# Substitutions in a minibinder against Embleya arsenate reductase

The surface covered by the binder on arsenate reductase from Embleya was made up largely of loops, with contributions from helices and one strand, and mixed charged side chains with small or nonpolar ones. The binder was a 69-residue miniprotein. All complexes described here were modeled, and every binding outcome is a prediction drawn from them rather than a measurement.

Target sequence: MEVWLNPACSKCRAAVDLLDAEGASYTVRRYLEEPPSGAGIEAVLGRLGLEPWDFTRLGEAVAAELGIADWGREAGDRARWVAALAAHPVLIQRPIITADDGHAVVGRSPEAVRSVLG

Starting binder sequence: SNLIKEVKIRISKENAEKLDDKLFDFKEEHPKVKLEYDVYLEEDENGEEYLVFVIKVPEEYVEEVRKLQ

The two are predicted to dock like this:
């Protein structure tokens, strides 16, 4: 089990606290310090079952500065969104919990975190 | 009725992350509610930059969404 987190994020702290309380074993990736590649982002999106625009923190100032609101959200637009996430890791939604069975969740609720423990 | 309303929220760059978090969490807590949004960069009269969230949500949730700011 791998957790992509930002230590300053309260939802990341809550997710880790719940995993610890349940006795889970996991590794931590501080993705702001060790940014994922575009390929790494594509792999995680595939495990999440999300499109990149569902994974992007639109309220970050850099998203608005890039003009993301004018971008398409079609299959042909995916590469542009993935490139933006790779170039600006602050845009990545967190925490991301990838279970050993290969599925992943955005662990921002207790229900989501517990769903990877099955 | 399933009338979709547009809610515009003007917010500082500093506070936009909190609103974005609340909107994401709202969508997770209400998976059957159709909520979509975009965020635009604008300038005020003094040239100071701020963000505008343009949120499309069913009419019955408009007041709840306004309270997220």
């Amino acid at each position: 089990m791998e957790v992509w987190l930002n230590p300053a994020c309260s939802k990341c702290r809550a997710a880790v606290d719940l995993l610890d309380a349940e006795g889970a074993s996991y590794t931590v990736r501080r993705y702001l310090e060790e940014p994922p590649s575009g390929a790494g982002i594509e792999a995680v999106l595939g495990r999440l079952g999300l499109e990149p625009w569902d994974f992007t923190r639109l309220g970050e100032a850099v998203a608005a500065e890039l003009g993301i609101a004018d971008w398409g959200r079609e299959a042909g637009d995916r590469a542009r969104w993935v490139a933006a996430l790779a170039a600006h890791p602050v845009l990545i939604q967190r925490p991301i919990i990838t279970a050993d069975d290969g599925h992943a969740v955005v662990g921002r609720s207790p229900e989501a975190v517990r769903s990877v423990l099955g | 009725s399933n009338l979709i309303k547009e809610v515009k929220i003007r917010i500082s760059k500093e506070n936009a992350e909190k609103l974005d978090d609340k909107l994401f969490d709202f969508k997770e807590e209400h998976p059957k509610v159709k909520l979509e949004y975009d965020v635009y960069l604008e300038e005020d009269e003094n040239g100071e930059e701020y963000l505008v969230f343009v949120i499309k949500v069913p009419e019955e949730y408009v007041e709840e969404v306004r309270k997220l700011q």

Each trial made one substitution in the best design so far, termed the parent sequence, and was judged against it.

## 1. Val39 to Tyr

The first substitution, Val39 to Tyr, greatly weakened predicted binding. Val39, on the binder's second strand, had rested against target Leu58, whereas the variant could not be placed reliably. The aromatic ring was probably too large for that space.

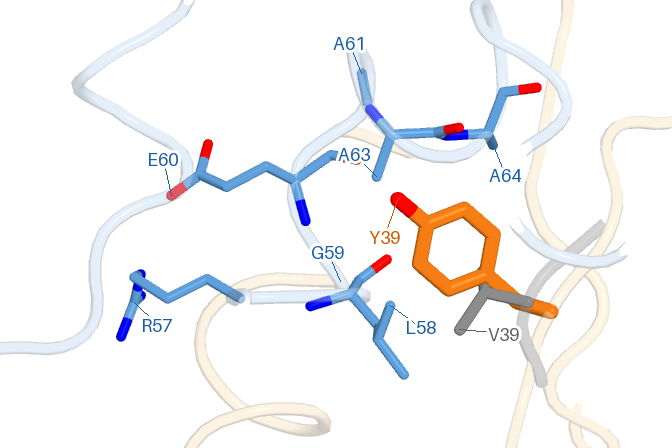
Val39 to Tyr, overlaid on the parent's pose near target Arg57 to Ala61, with the old side chain gray, the new one orange and target residues blue. Dashes in these pictures mark polar contacts in a single prediction; a bond that most other predictions lack is treated as absent in the text.

## 2. Ile11 to Lys

For the Ile11 to Lys variant, the interface was predicted to bind better. Neither side chain at this position on the binder's first strand touched the target consistently, so the contacts did not explain the gain. Lys11 was carried forward in the binder.

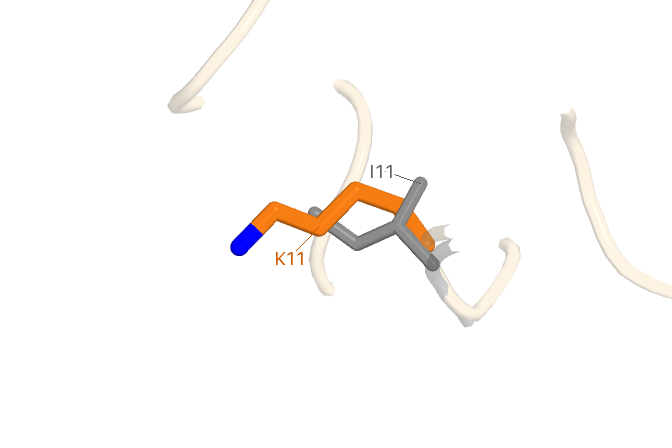
Ile11 to Lys, with no target residue near enough to be drawn.

## 3. Phe24 to Glu

Introduced into the binder, Phe24 to Glu gave a much lower predicted affinity. From the first helix, the ring had lain against target Gln93, Val106 and Arg108; with glutamate, no dependable complex emerged. A charge that might have paired with Arg108 apparently could not replace a broad nonpolar surface.

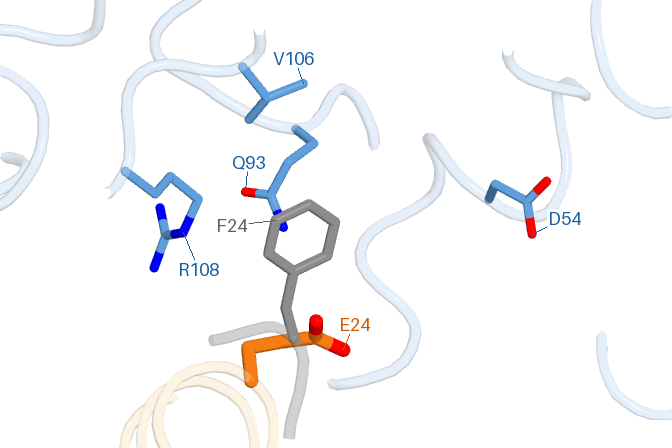
Phe24 to Glu beside target Asp54, Gln93, Val106 and Arg108.

## 4. Asp25 to Pro

With Asp25 to Pro, modeled binding worsened sharply. This aspartate in the first helix had formed salt bridges with the target's Lys11 and Arg108, and the variant's placement was uncertain. Proline removed the charge and may also have distorted the helix, two effects this trial could not separate.

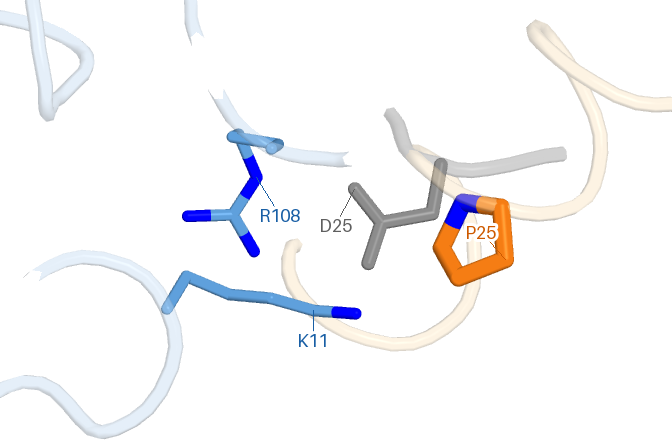
Asp25 to Pro, overlaid on the parent's pose near target Lys11 and Arg108.

## 5. Leu51 to Tyr

The Leu51 to Tyr variant was expected to bind far less well. Leucine, on the third strand, had only grazed target Gly59, Ala61 and Ala64, while tyrosine pressed against both alanines. Elsewhere, binder Glu17 settled against target Glu60 and lost its salt bridges to Arg57 and Arg94, and binder Lys13 lost its bridge to target Glu65. The added bulk seemed to buy local contact at the expense of the wider fit.

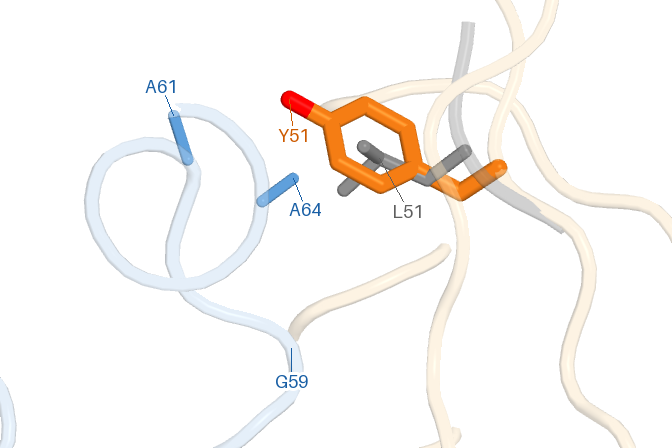
Leu51 to Tyr beside target Gly59, Ala61 and Ala64.

## 6. Leu51 to Ile

Replacing Leu51 with Ile severely compromised predicted affinity. Leucine's light contact with the same three target residues gave way to an unreliable pose. Since the two side chains are isomers, shape appeared to matter as well as size.

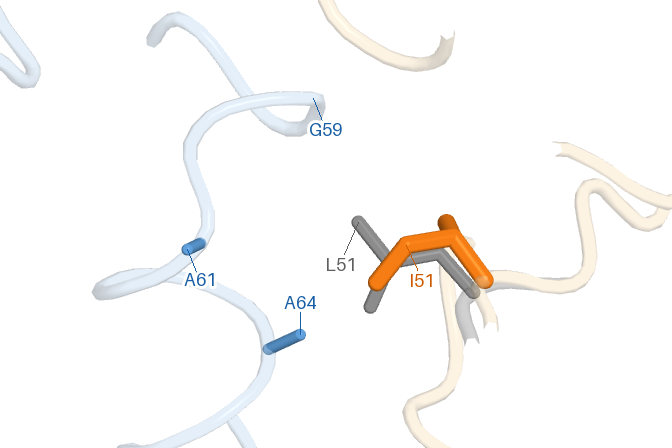
Leu51 to Ile beside target Gly59, Ala61 and Ala64.

## 7. Asp21 to Trp

When Asp21 was changed to Trp, computed binding fell steeply. From the first helix, the aspartate had paired with target Arg57 and Arg108, but the variant found no convincing position. A large neutral ring was presumably a poor match for this cluster of positive charge.

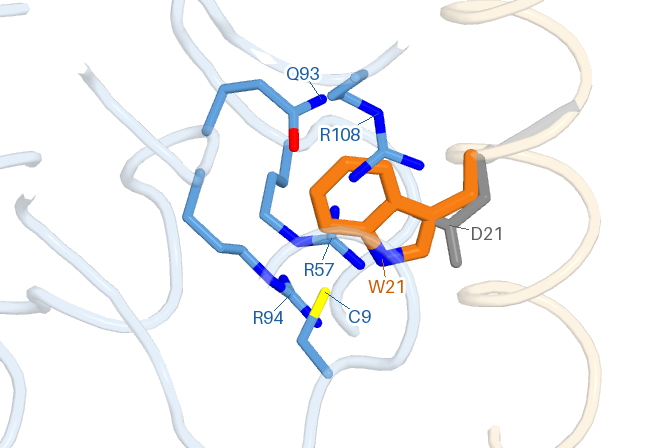
Asp21 to Trp, overlaid on the parent's pose near target Cys9, Arg57, Gln93, Arg94 and Arg108.

## 8. Phe24 to Ser

For the Phe24 to Ser variant, the modeled interface bound much worse. The ring's packing against target Gln93, Val106 and Arg108 was again replaced by an uncertain complex. As serine is uncharged, the likelier cause common to both Phe24 variants was the loss of the ring.

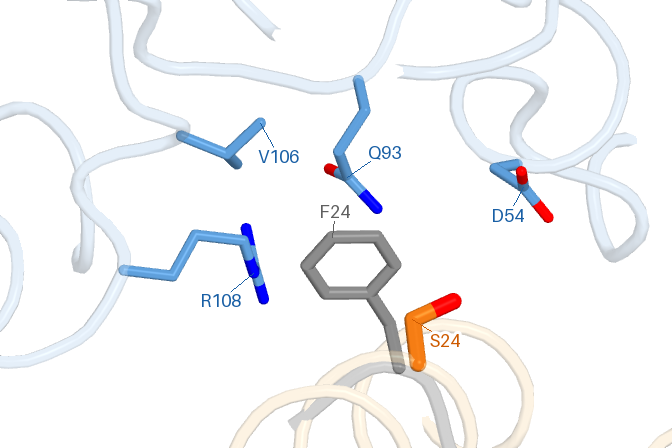
Phe24 to Ser, overlaid on the parent's pose near target Asp54, Gln93, Val106 and Arg108.

## 9. Leu51 to Asn

Placed in the binder, Leu51 to Asn gave a greatly reduced predicted affinity. The variant could not be positioned with confidence. Aromatic, β-branched and polar replacements had all fared badly, which leucine's slight contact with target Gly59, Ala61 and Ala64 hardly explained. Its particular shape may have supported the binder's own packing.

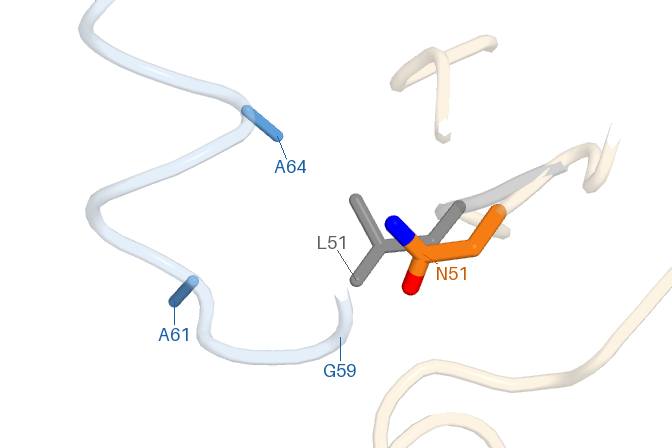
Leu51 to Asn beside target Gly59, Ala61 and Ala64.

## 10. Asp25 to Asn

Under Asp25 to Asn, predicted binding deteriorated markedly. The parent's salt bridges to target Lys11 and Arg108 gave way to a poorly defined complex. Asparagine keeps roughly the shape of aspartate without its charge, so the missing charge could account for both this result and that of proline.

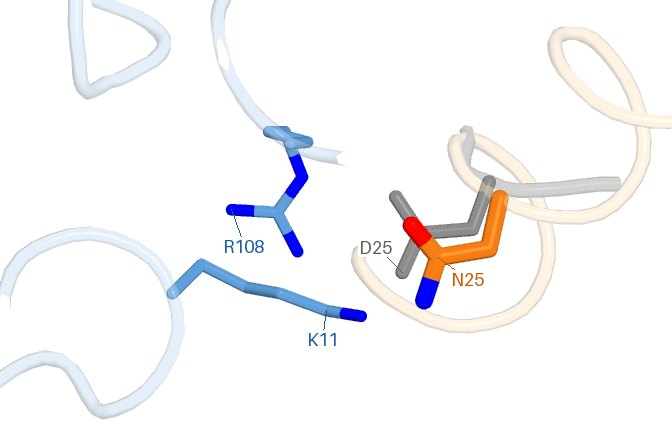
Asp25 to Asn, overlaid on the parent's pose near target Lys11 and Arg108.

## 11. Glu17 to Pro

The Glu17 to Pro variant was predicted to bind far better. Glutamate had bridged to target Arg57 and Arg94, but also lay close to the like charge of Glu60. Proline instead packed against Glu60, and binder Asp21 gained a salt bridge to target Arg94. Relief of the repulsion probably contributed, and the position lay early in the first helix, where proline is often accommodated. Pro17 entered the parent sequence.

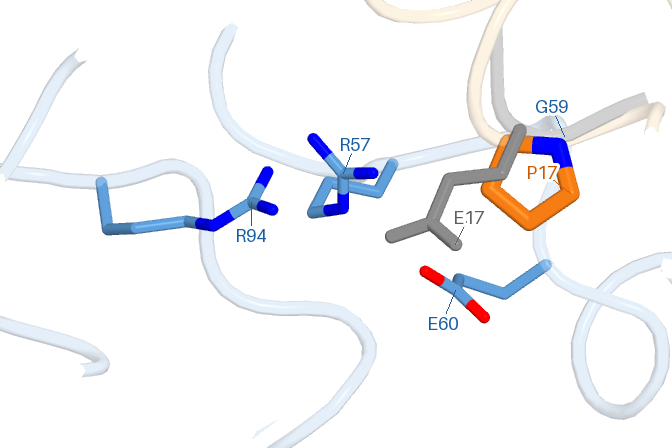
Glu17 to Pro beside target Arg57, Gly59, Glu60 and Arg94.

## 12. Asp20 to Ser

Introduced into the first helix, Asp20 to Ser improved the computed affinity. Aspartate had contacted target Arg57 and Gly59 and hydrogen-bonded to the backbone of Leu58 and Gly59; serine kept the Arg57 contact and the bond to Gly59. Binder Ala16 and Pro17 now met target Gly59, and binder Asp21 gained a hydrogen bond to Gln93 while losing its salt bridge to Arg108. Binder Leu41 loosened from target Ala64 and Glu65. The smaller side chain may have let the helix settle closer to the target loop, and Ser20 was retained.

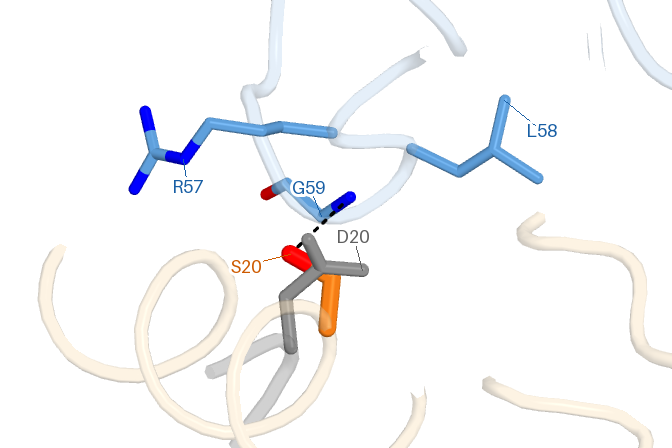
Asp20 to Ser beside target Arg57, Leu58 and Gly59.

## 13. Lys13 to Arg

With Lys13 to Arg, predicted binding held about level. From a binder loop, either side chain lay against target Ala61 and paired with Glu65, suggesting that any long, positive residue might serve. Binder Leu51 gained contact with target Ala61 without evident benefit, and the parent sequence kept Lys13.

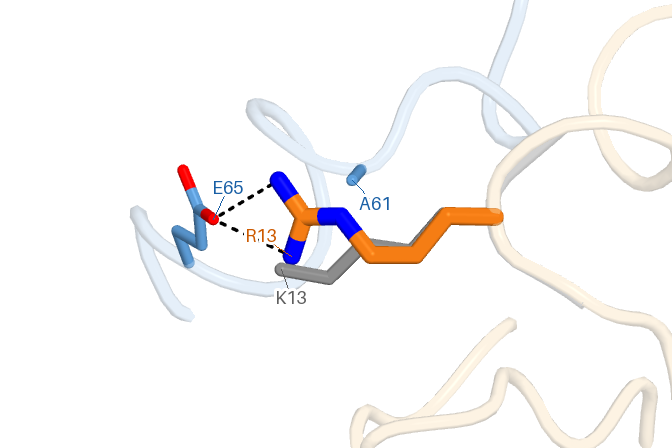
Lys13 to Arg beside target Ala61 and Glu65.

## 14. Ala16 to Thr

For the Ala16 to Thr variant, the interface was expected to bind far worse. Alanine, in the first helix, had sat against target Gly59, whereas threonine made no lasting contact. Binder Leu41 regained its packing on target Ala64 and Glu65. The branched side chain may have prevented the close approach seen after Ser20 was introduced.

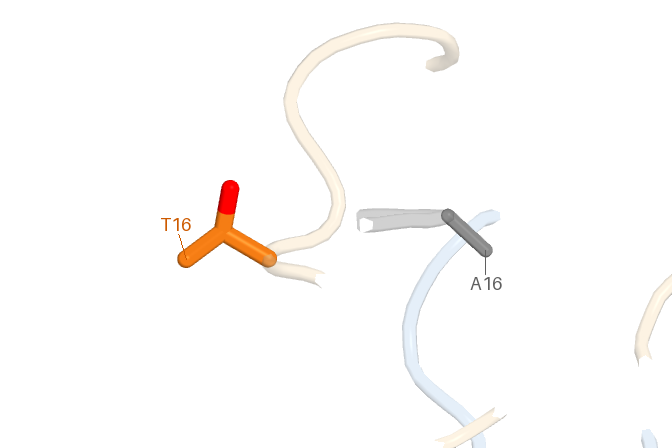
Ala16 to Thr, with the parent binder overlaid on the new pose and no target residue near enough to be drawn.

## 15. Asp21 to Ala

Exchanging Asp21 for Ala sharply lowered predicted affinity. The aspartate had by then bridged to target Arg57 and Arg94, hydrogen-bonded to Gln93 and touched Arg108; without it, no trustworthy pose was obtained. The similar results for small alanine and large tryptophan pointed to the lost carboxylate.

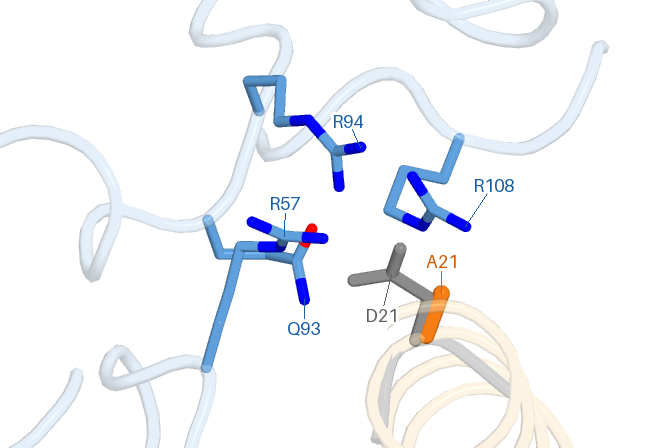
Asp21 to Ala, overlaid on the parent's pose near target Arg57, Gln93, Arg94 and Arg108.

## 16. Leu41 to Ile

After Leu41 was changed to Ile, modeled binding stayed much the same. Leucine, on the second strand, had only brushed target Ala64 and Glu65, while isoleucine packed against Ala64. This contact appeared to count for little, and the substitution was not kept.

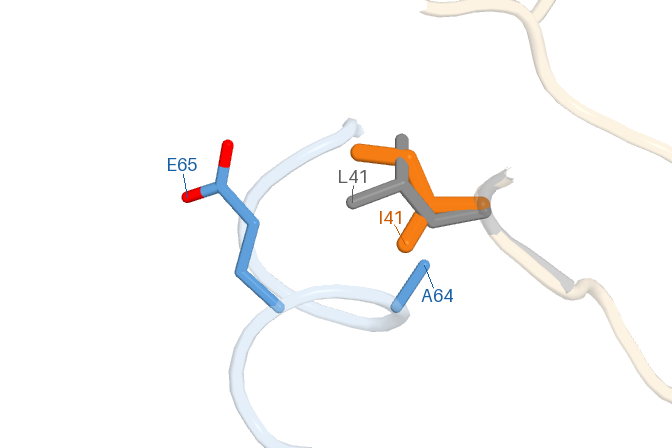
Leu41 to Ile beside target Ala64 and Glu65.

## 17. Tyr40 to Glu

The Tyr40 to Glu variant was predicted to bind less well. Tyrosine, also on the second strand, had covered target Ala69, but glutamate scarcely reached Ala64 and Ala69. A charged group was probably less suited than a ring to these small nonpolar residues.

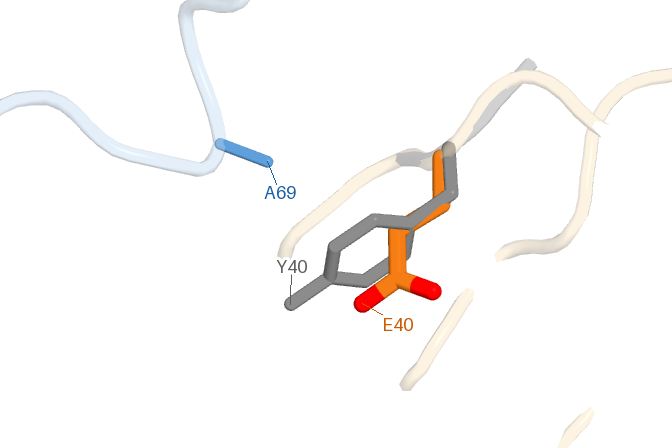
Tyr40 to Glu beside target Ala69.

## 18. Asp25 to Asn

Introduced into the updated parent sequence, Asp25 to Asn again gave a far lower predicted affinity. Aspartate had packed against and paired with target Arg108, and the variant lacked a reliable pose. The charge thus seemed necessary even without a bridge to target Lys11.

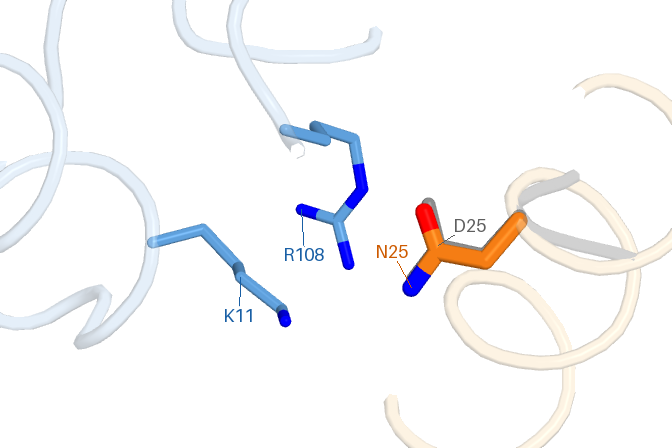
Asp25 to Asn, overlaid on the parent's pose near target Lys11 and Arg108.

## 19. Asp38 to Ile

With Asp38 to Ile, computed binding was essentially unchanged. This second-strand aspartate had touched target Ala69 and formed a salt bridge with Arg73; isoleucine only skimmed both, while binder Leu51 gained contact with target Gly59. The bridge appeared dispensable or its loss was offset, and the parent sequence kept Asp38.

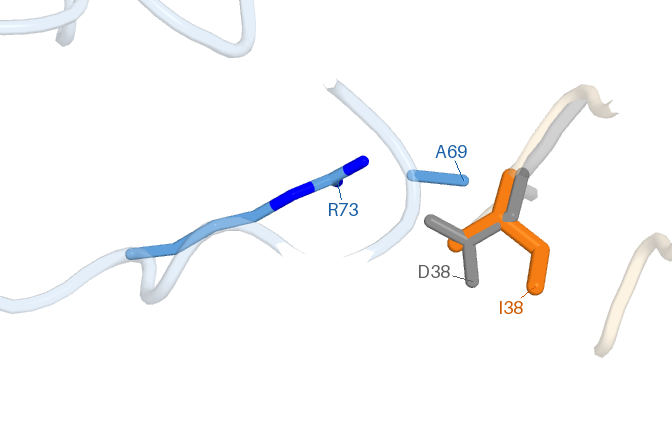
Asp38 to Ile beside target Ala69 and Arg73.

## What the predictions favored

The best design combined Ile11 to Lys, Glu17 to Pro and Asp20 to Ser. Its interface was modeled with confidence, and it was predicted to bind far better than the starting binder.

Final binder sequence: SNLIKEVKIRKSKENAPKLSDKLFDFKEEHPKVKLEYDVYLEEDENGEEYLVFVIKVPEEYVEEVRKLQ

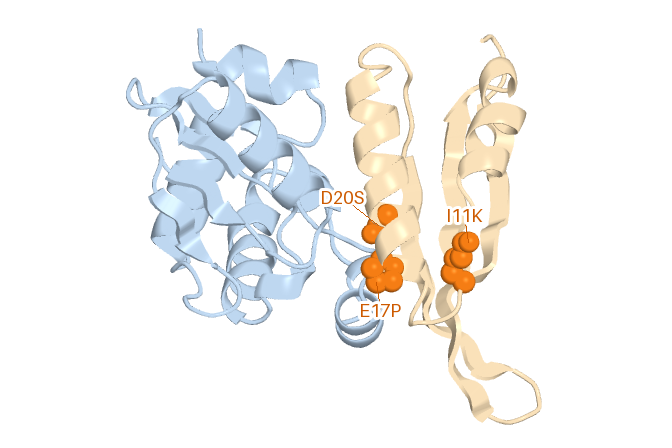
The final complex, with the target pale blue, the binder pale orange and the side chains that differ from the start as orange spheres.

The predictions favored an interface carried chiefly by the binder's first helix, with carboxylates at positions 21 and 25 facing target Arg57, Arg94 and Arg108, and the ring of Phe24 over target Gln93, Val106 and Arg108. Against the target loop around Gly59 and Glu60, they favored compact, uncharged residues: Ala16, Pro17 and Ser20. On the binder's strands, Val39 beside target Leu58, Tyr40 over target Ala69, and Leu51 each outperformed the replacements tried, and Lys11 helped for reasons the contacts did not reveal. Position 13 accepted either lysine or arginine opposite target Glu65, and positions 38 and 41 tolerated isoleucine.

The changes to avoid, according to the models, were neutralizing binder Asp21 or Asp25, removing the ring at position 24 or 40, enlarging position 16 or 39, reshaping Leu51, and placing a negative charge beside target Glu60.